The target was a bacterial restriction endonuclease domain-containing protein.

Target sequence: MEGRIADNLKKAGWSLGYVSAIDSSGRTIWIADAHRDDGQRFVVHADEKLTAFVELEAVIPSRSFSF

Starting sequence of the 89-residue minibinder: SPPVYVLEFYHDGGPSFYLRAEGSIDALIEAGKKYAKKNFPPEAQKKFEPLIKEMVEIQKKADGNYSEKDIERLADLNSEVMKIAEANQ

The predicted pose of the binder on its target:
């Protein structure tokens, strides 16, 4: 699932990244970002890696996938 | 057993990598120095190590209560770390 989302974003011209951190309950949080050459950027975070990718795909305007 | 701390990094479909340390989050700074010494030339080490230190300091200051500015800064630091890693692979 994460691989499919990453592939879709890359085909649409987005550079995808993530990094982990620890929250107040000792659990891992995942910070994901997508960046494009025109300077557009989106940053999200979630309790699971897949959830972060889903949220990232959801916040990127659909127009960015079809040009 | 001592607590474990991990920083995992990813960018652009390449494999992720991680730093792992035990005992304290500050131990990730030493893990970063060891990783850089093994994998990067000295100029890249000098750029990489301060980035890891800042990531650790942000997590220490936040104490698990990350602001939106903390989240954005950590994402920016990951981007800088991954630029170095990709340039030296």
């Amino acid at each position: 699932m994460e691989g499919r989302i990453a592939d879709n974003l890359k085909k649409a011209g987005w550079s995808l990244g993530y990094v982990s951190a620890i929250d107040s309950s000792g659990r891992t949080i995942w910070i994901a970002d997508a960046h494009r050459d025109d300077g557009q950027r989106f940053v999200v975070h979630a309790d699971e890696k897949l959830t972060a990718f889903v949220e990232l795909e959801a916040v990127i305007p659909s127009r960015s996938f079809s040009f | 057993s001592p607590p474990v701390y991990v920083l995992e990094f990813y960018h652009d479909g390449g494999p992720s990598f991680y730093l792992r340390a035990e005992g304290s989050i500050d131990a990730l700074i030493e893990a970063g120095k060891k990783y850089a010494k093994k994998n990067f030339p000295p100029e890249a080490q000098k750029k990489f190590e301060p980035l890891i230190k800042e990531m650790v300091e942000i997590q220490k200051k936040a104490d698990g209560n990350y602001s939106e500015k903390d989240i954005e800064r950590l994402a920016d630091l990951n981007s800088e770390v991954m630029k170095i890693a990709e340039a030296n692979q």

All structures and effects described here were computed predictions, and none was verified by measurement.

## Candidate 1: Y10G and H11V

Both substitutions fell in the binder's first strand. Tyr10 paired with the backbone of target Tyr18 and rested against that residue, while His11 only grazed target Ser15, Leu16 and Gly17. Predicted binding came out stronger than for the starting design, and this candidate became the parent sequence.

Gly10 kept the backbone pairing, Val11 stayed peripheral, and binder Ser16 replaced binder Glu8 as a hydrogen-bond partner of target Tyr18. Removing the binder's ring may have let Tyr18 settle better, although this comparison alone could not separate the substitutions.

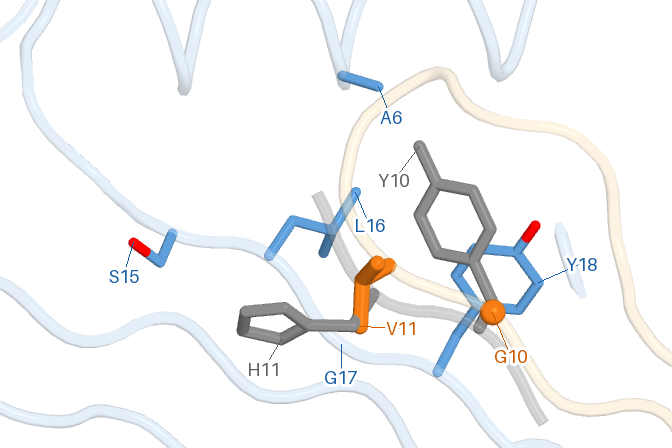
Y10G and H11V near target Ser15, Leu16, Gly17 and Tyr18, with old side chains in gray, new ones in orange and target residues in blue. These views use one predicted model apiece and draw its polar contacts as dashes; the text counts only contacts that most of the models share.

## Candidate 2: F9I and G10I

In the same strand, Phe9 lay against target Val19, and Gly10 paired with target Tyr18. The predicted change with two isoleucines was a large decrease in binding, and neither was kept.

Ile10 preserved the pairing and leaned on Tyr18, but Ile9 hardly reached Val19, and binder Glu8 lost a hydrogen bond to target Ser20 and its contact with target Trp30. Lost aromatic packing, crowding at position 10, or both could have been responsible.

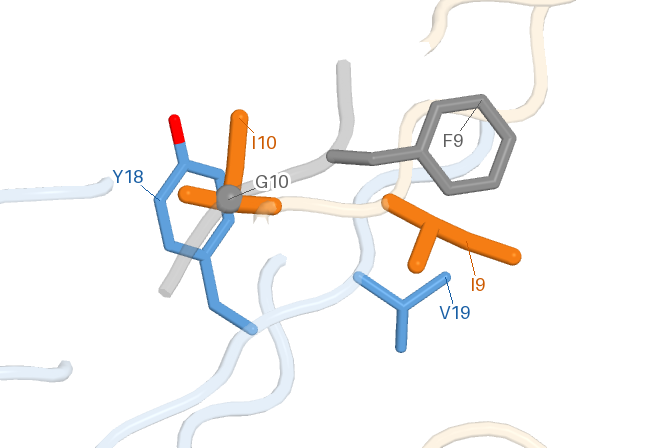
F9I and G10I beside target Tyr18 and Val19.

## Candidate 3: I71V

Ile71, in the binder's third helix, sat against the target strand residues Ile31 and His45. With valine there, the modelled association was on par with that of the parent sequence, which stayed unchanged.

Val71 retained both contacts and also touched target Val43. The shorter branched side chain apparently covered this patch about equally well.

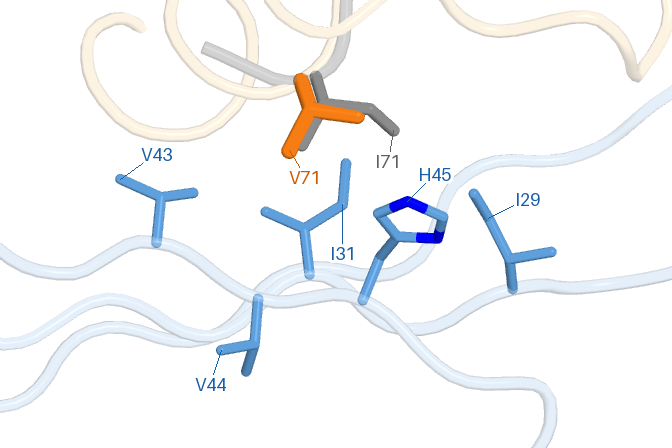
I71V with target Ile31, Val43 and His45.

## Candidate 4: N78L

Farther along that helix, Asn78 hydrogen-bonded to the backbone of target Tyr18 and contacted target Val19. After substitution by leucine, the complex was predicted to form far less readily, so asparagine stayed.

Leu78 touched a broader patch, comprising target Gly17, Tyr18, Val19, Ile31 and Asp33, but could not supply the hydrogen bond. The bond from binder Ser16 to Tyr18 also disappeared. Extra nonpolar contact probably could not repay the cost of covering a backbone polar group without giving it a partner.

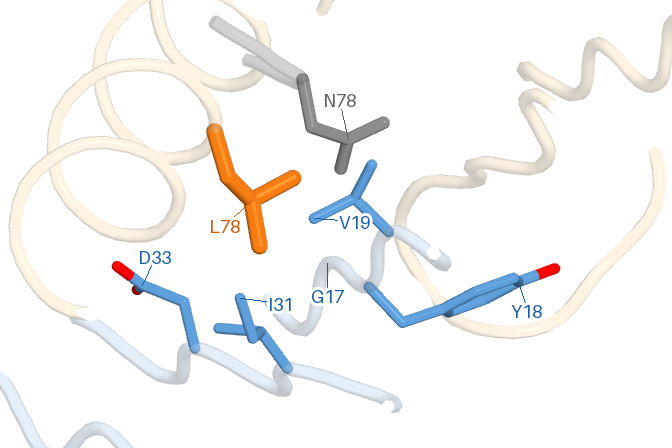
N78L among target Gly17, Tyr18, Val19, Ile31 and Asp33.

## Candidate 5: V11H

This substitution restored histidine at binder position 11, where valine only brushed target Leu16, Gly17 and Tyr18. The result was a predicted hit comparable to the parent sequence, and Val11 was retained.

His11 was just as peripheral. Since reversing this half of the first candidate made little difference, the earlier gain most likely came from Y10G.

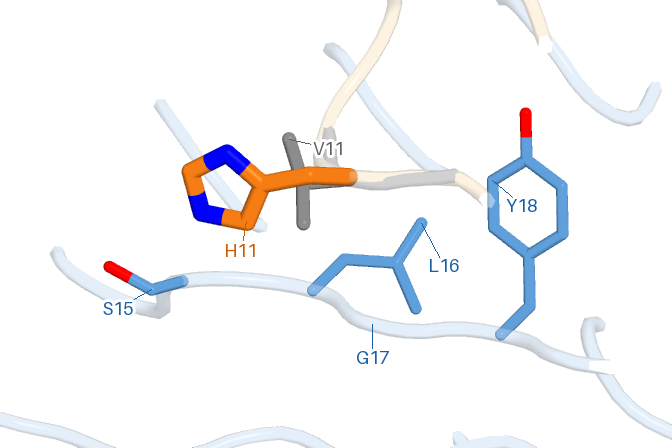
V11H alongside target Ser15, Leu16, Gly17 and Tyr18.

## Candidate 6: I71T

Threonine introduced a hydroxyl where binder Ile71 met target Ile31 and His45. Judged against the parent sequence, the computed effect on binding was neutral, and the substitution was not adopted.

Thr71 held both contacts, and the backbone of binder Glu72 gained a hydrogen bond to target Arg41. Together with the valine result, this suggested that a small beta-branched residue sufficed here, even a somewhat polar one.

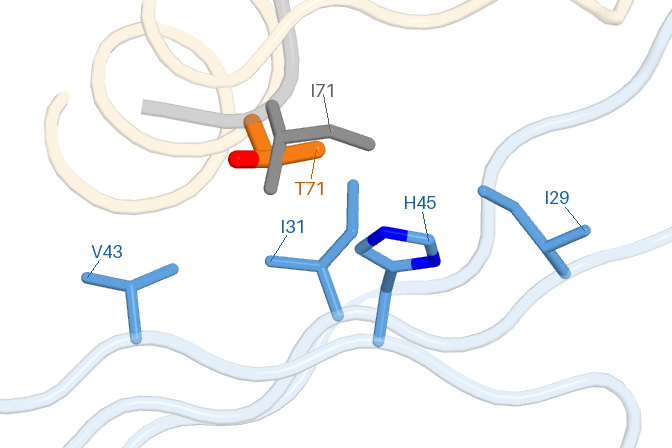
I71T facing target Ile29, Ile31, Val43 and His45.

## Candidate 7: I25L

Ile25, in the binder's first helix, contacted target Ile22. With leucine in its place, predicted binding came out stronger than for the parent sequence, and I25L was carried forward.

Leu25 touched the same residue, so the contacts did not explain the gain. Moving the branch point may have improved the fit, or leucine's greater preference for helices may have steadied the binder.

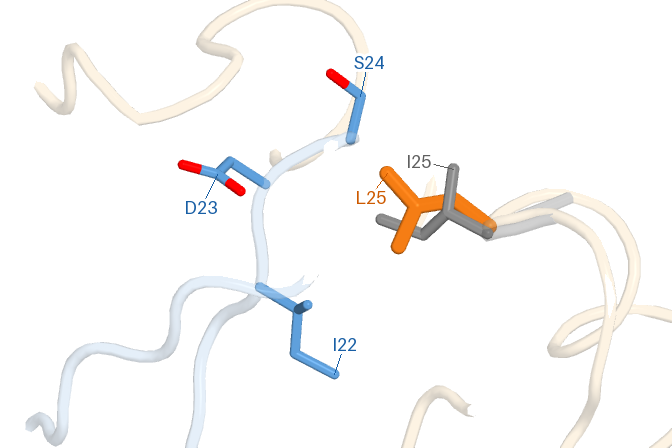
I25L near target Ile22, Asp23 and Ser24.

## Candidate 8: G10W and D12I

Binder Gly10 paired with target Tyr18, and Asp12, in the following loop, used both backbone and side chain to hydrogen-bond to the backbone of target Leu16. The two substitutions brought a large decrease in predicted binding and were discarded.

The binder could not be placed reliably, leaving no new contacts to interpret. Tryptophan may have crowded Tyr18, and isoleucine lacked aspartate's hydrogen-bonding side chain, but their separate contributions were unknown.

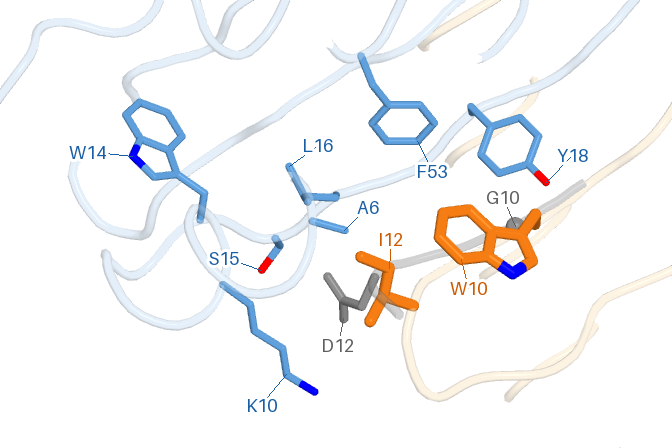
G10W and D12I with target Trp14, Ser15, Leu16 and Tyr18.

## Candidate 9: Q59M

From the binder's second helix, Gln59 touched target Ala21 and hydrogen-bonded to the backbone of target Ile22. With methionine, the modelled association was strongly disfavored relative to the parent sequence, so glutamine remained.

Met59 kept the Ala21 contact but lost the hydrogen bond, and contacts shifted around binder Pro3, Tyr5 and Val6. As at position 78, a nonpolar side chain of similar size seemed unable to replace an amide that satisfied the target's backbone.

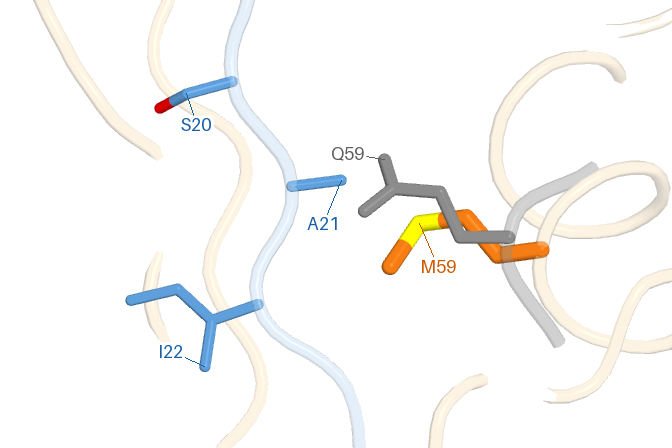
Q59M beside target Ser20, Ala21 and Ile22.

## Candidate 10: G10Y and S16Y

Tyrosines replaced two binder residues that hydrogen-bonded to target Tyr18: Gly10, through its backbone, and Ser16, from a loop. The complex was expected to form much less readily, and the parent sequence stood.

Tyr10 kept the backbone pairing and lay against Tyr18, whereas binder Tyr16 made only glancing contact in place of serine's hydrogen bond. Either ring, or both together, may have been too bulky for the arrangement around Tyr18.

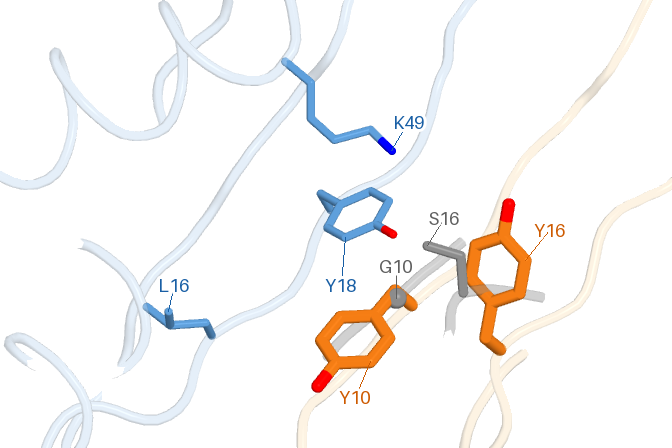
G10Y and S16Y with target Leu16, Tyr18 and Lys49.

## Candidate 11: L74F

Leu74, in the binder's third helix, rested on target Ile31. The phenylalanine variant was a far weaker predicted hit than the parent sequence and was dropped.

Phe74 reached target Val19 and Ala21 as well as Ile31. However, binder Tyr5 and Val6 lost hydrogen bonds to target Ser24 and Ser20, respectively, and binder Leu7 lost contact with target Ile22. The larger ring plausibly acted as a wedge, loosening the binder's first strand from the target.

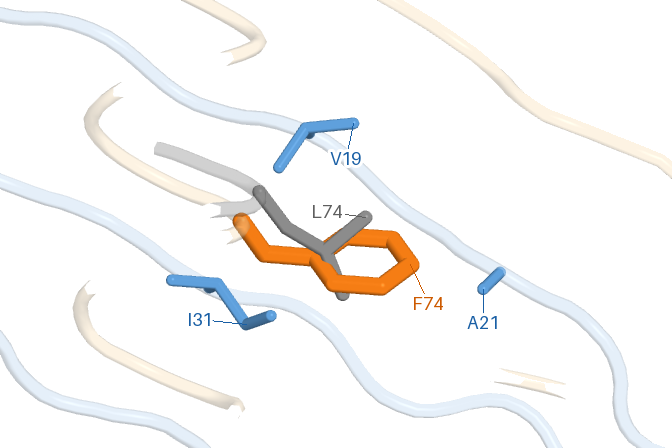
L74F against target Val19, Ala21 and Ile31.

## Candidate 12: S16A and A75T

Binder Ser16 hydrogen-bonded to target Tyr18, while Ala75, in the third helix, touched target Asp33. The combined effect of the substitutions on predicted binding was neutral, and neither was carried forward.

Ala16 gave up the hydrogen bond, while Thr75 kept the Asp33 contact and gained a hydrogen bond to target Arg41. A loss and a gain may have cancelled, or neither bond may have mattered much.

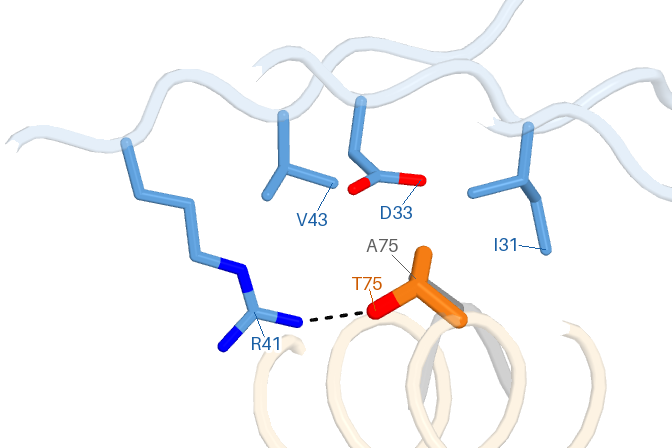
A75T near target Ile31, Asp33, Arg41 and Val43.

## Candidate 13: G10L and D12T

These substitutions returned to binder Gly10 and Asp12, which hydrogen-bonded to the backbones of target Tyr18 and Leu16, respectively. Computed binding came out far weaker than for the parent sequence, and both were rejected.

Again, no trustworthy arrangement of the complex emerged. As in candidate 8, added bulk at position 10 coincided with loss of the aspartate, so the damage could not be assigned to either alone.

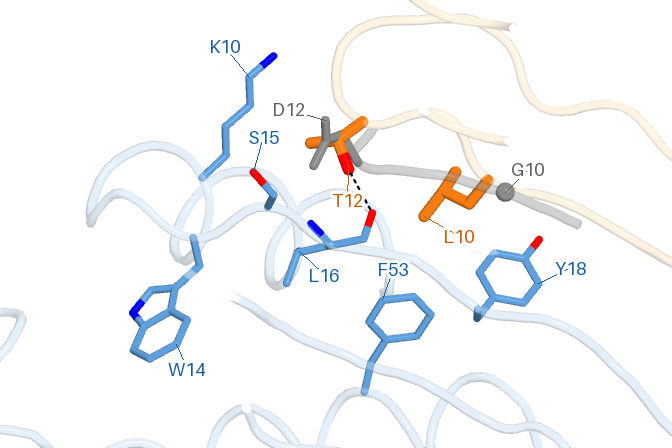
G10L and D12T with target Trp14, Ser15, Leu16 and Tyr18.

## Candidate 14: S79R

Ser79, in the binder's third helix, had no consistent contact with the target. The predicted change with arginine was an increase in binding, and S79R joined the parent sequence.

Arg79 formed a salt bridge with target Asp33 and lay against target Ser15, hydrogen-bonding to both its side chain and its backbone. The long, positively charged side chain probably helped by reaching polar partners beyond serine's range without sacrificing existing contacts.

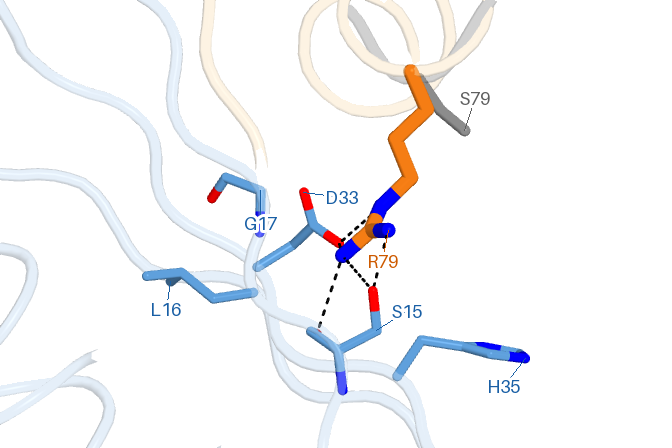
S79R with target Ser15, Leu16, Gly17, Asp33 and His35.

## Candidate 15: F9V

Binder Phe9, which lay against target Val19, was now replaced on its own. With valine, the modelled association was heavily disfavored relative to the parent sequence, and phenylalanine was kept.

Val9 still touched Val19, but binder Tyr5 and Ser16 lost hydrogen bonds to the target, and binder Leu7 lost contact with target Ile22, although some new packing appeared elsewhere. The aromatic ring may have helped seat the whole strand, which would also fit the result with isoleucine in candidate 2.

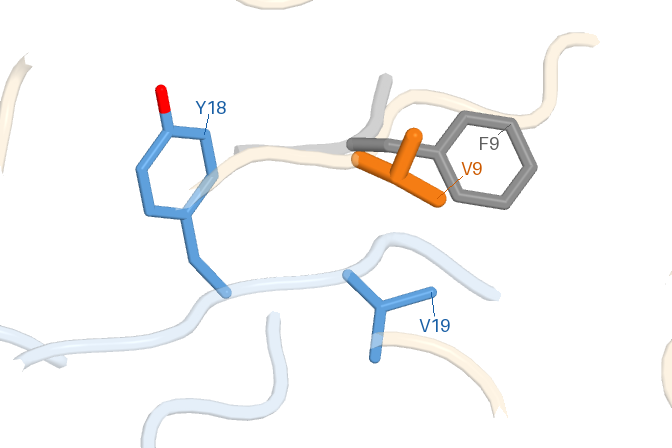
F9V beside target Tyr18 and Val19.

## Candidate 16: A75S

Serine added a hydroxyl where binder Ala75 touched target Asp33. The complex was predicted to form about as readily as before, so the parent sequence kept alanine.

Ser75 maintained the contact and added a hydrogen bond to Asp33. That bond may only have repaid the cost of displacing water, consistent with the neutral result for the candidate carrying Thr75.

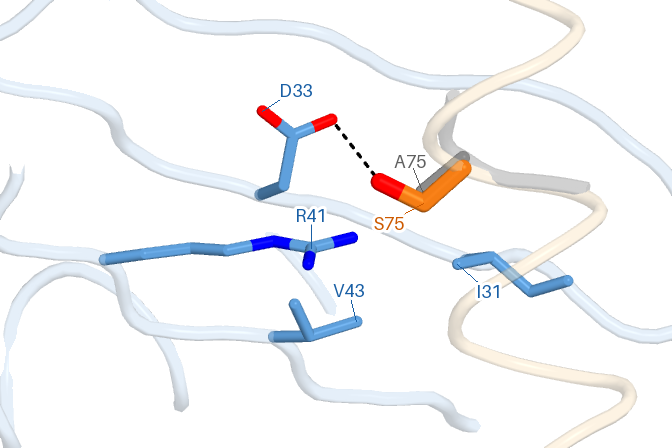
A75S near target Ile31, Asp33, Arg41 and Val43.

## Candidate 17: G10Y

This substitution restored the original tyrosine at binder Gly10, the backbone partner of target Tyr18. The candidate was a weaker predicted hit than the parent sequence, and glycine stayed.

Tyr10 retained the pairing and regained its packing against Tyr18. Meanwhile, binder Asp12 and Ser16 lost their side-chain hydrogen bonds to target Leu16 and Tyr18, and binder Arg79 no longer lay against target Ser15. This isolated reversal supported the idea that bulk at position 10 disturbed neighboring interactions.

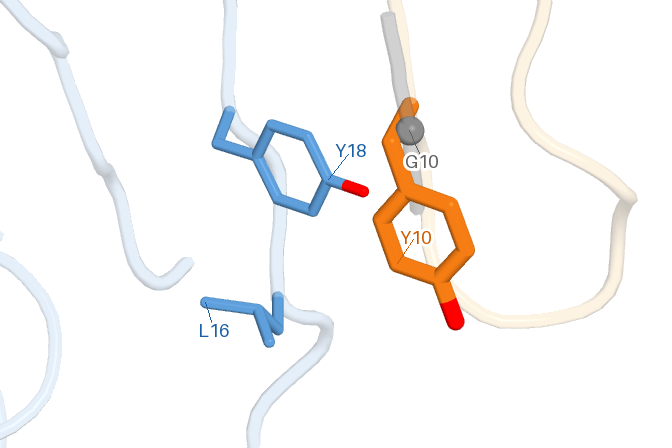
G10Y beside target Leu16 and Tyr18.

## The final design and what the target favored

The best design was candidate 14, carrying Y10G, H11V, I25L and S79R, and its predicted binding was far better than that of the starting design.

Final sequence: SPPVYVLEFGVDGGPSFYLRAEGSLDALIEAGKKYAKKNFPPEAQKKFEPLIKEMVEIQKKADGNYSEKDIERLADLNREVMKIAEANQ

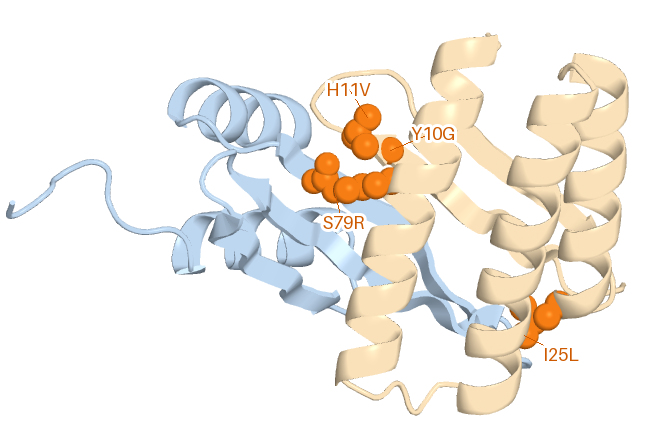
The whole final complex, with the target in pale blue, the binder in pale orange and the side chains that differ from the start as orange spheres.

The predictions favored a binder that satisfied the target's exposed strand backbone. Binder Glu8, Gly10 and Asp12 paired with target Ser20, Tyr18 and Leu16, while the amides of binder Gln59 and Asn78 bonded to the backbone of target Ile22 and Tyr18. For nonpolar packing, the preferred binder residues were an aromatic Phe9 against target Val19, Leu25 against target Ile22, and Leu74 against target Ile31.

A long cation at binder position 79, reaching target Asp33 and Ser15, was also favored. Salt bridges from binder Glu8 and Asp76 to target Lys49 and Arg41 were present but never tested by substitution. Binder positions 11, 71 and 75 tolerated the alternatives tried.

The predictions argued against bulk at binder position 10, nonpolar replacements for Gln59 or Asn78, a smaller branched residue at 9, and an aromatic ring at 74. Added contact tended not to help when it came at the expense of hydrogen bonds along the target's strand.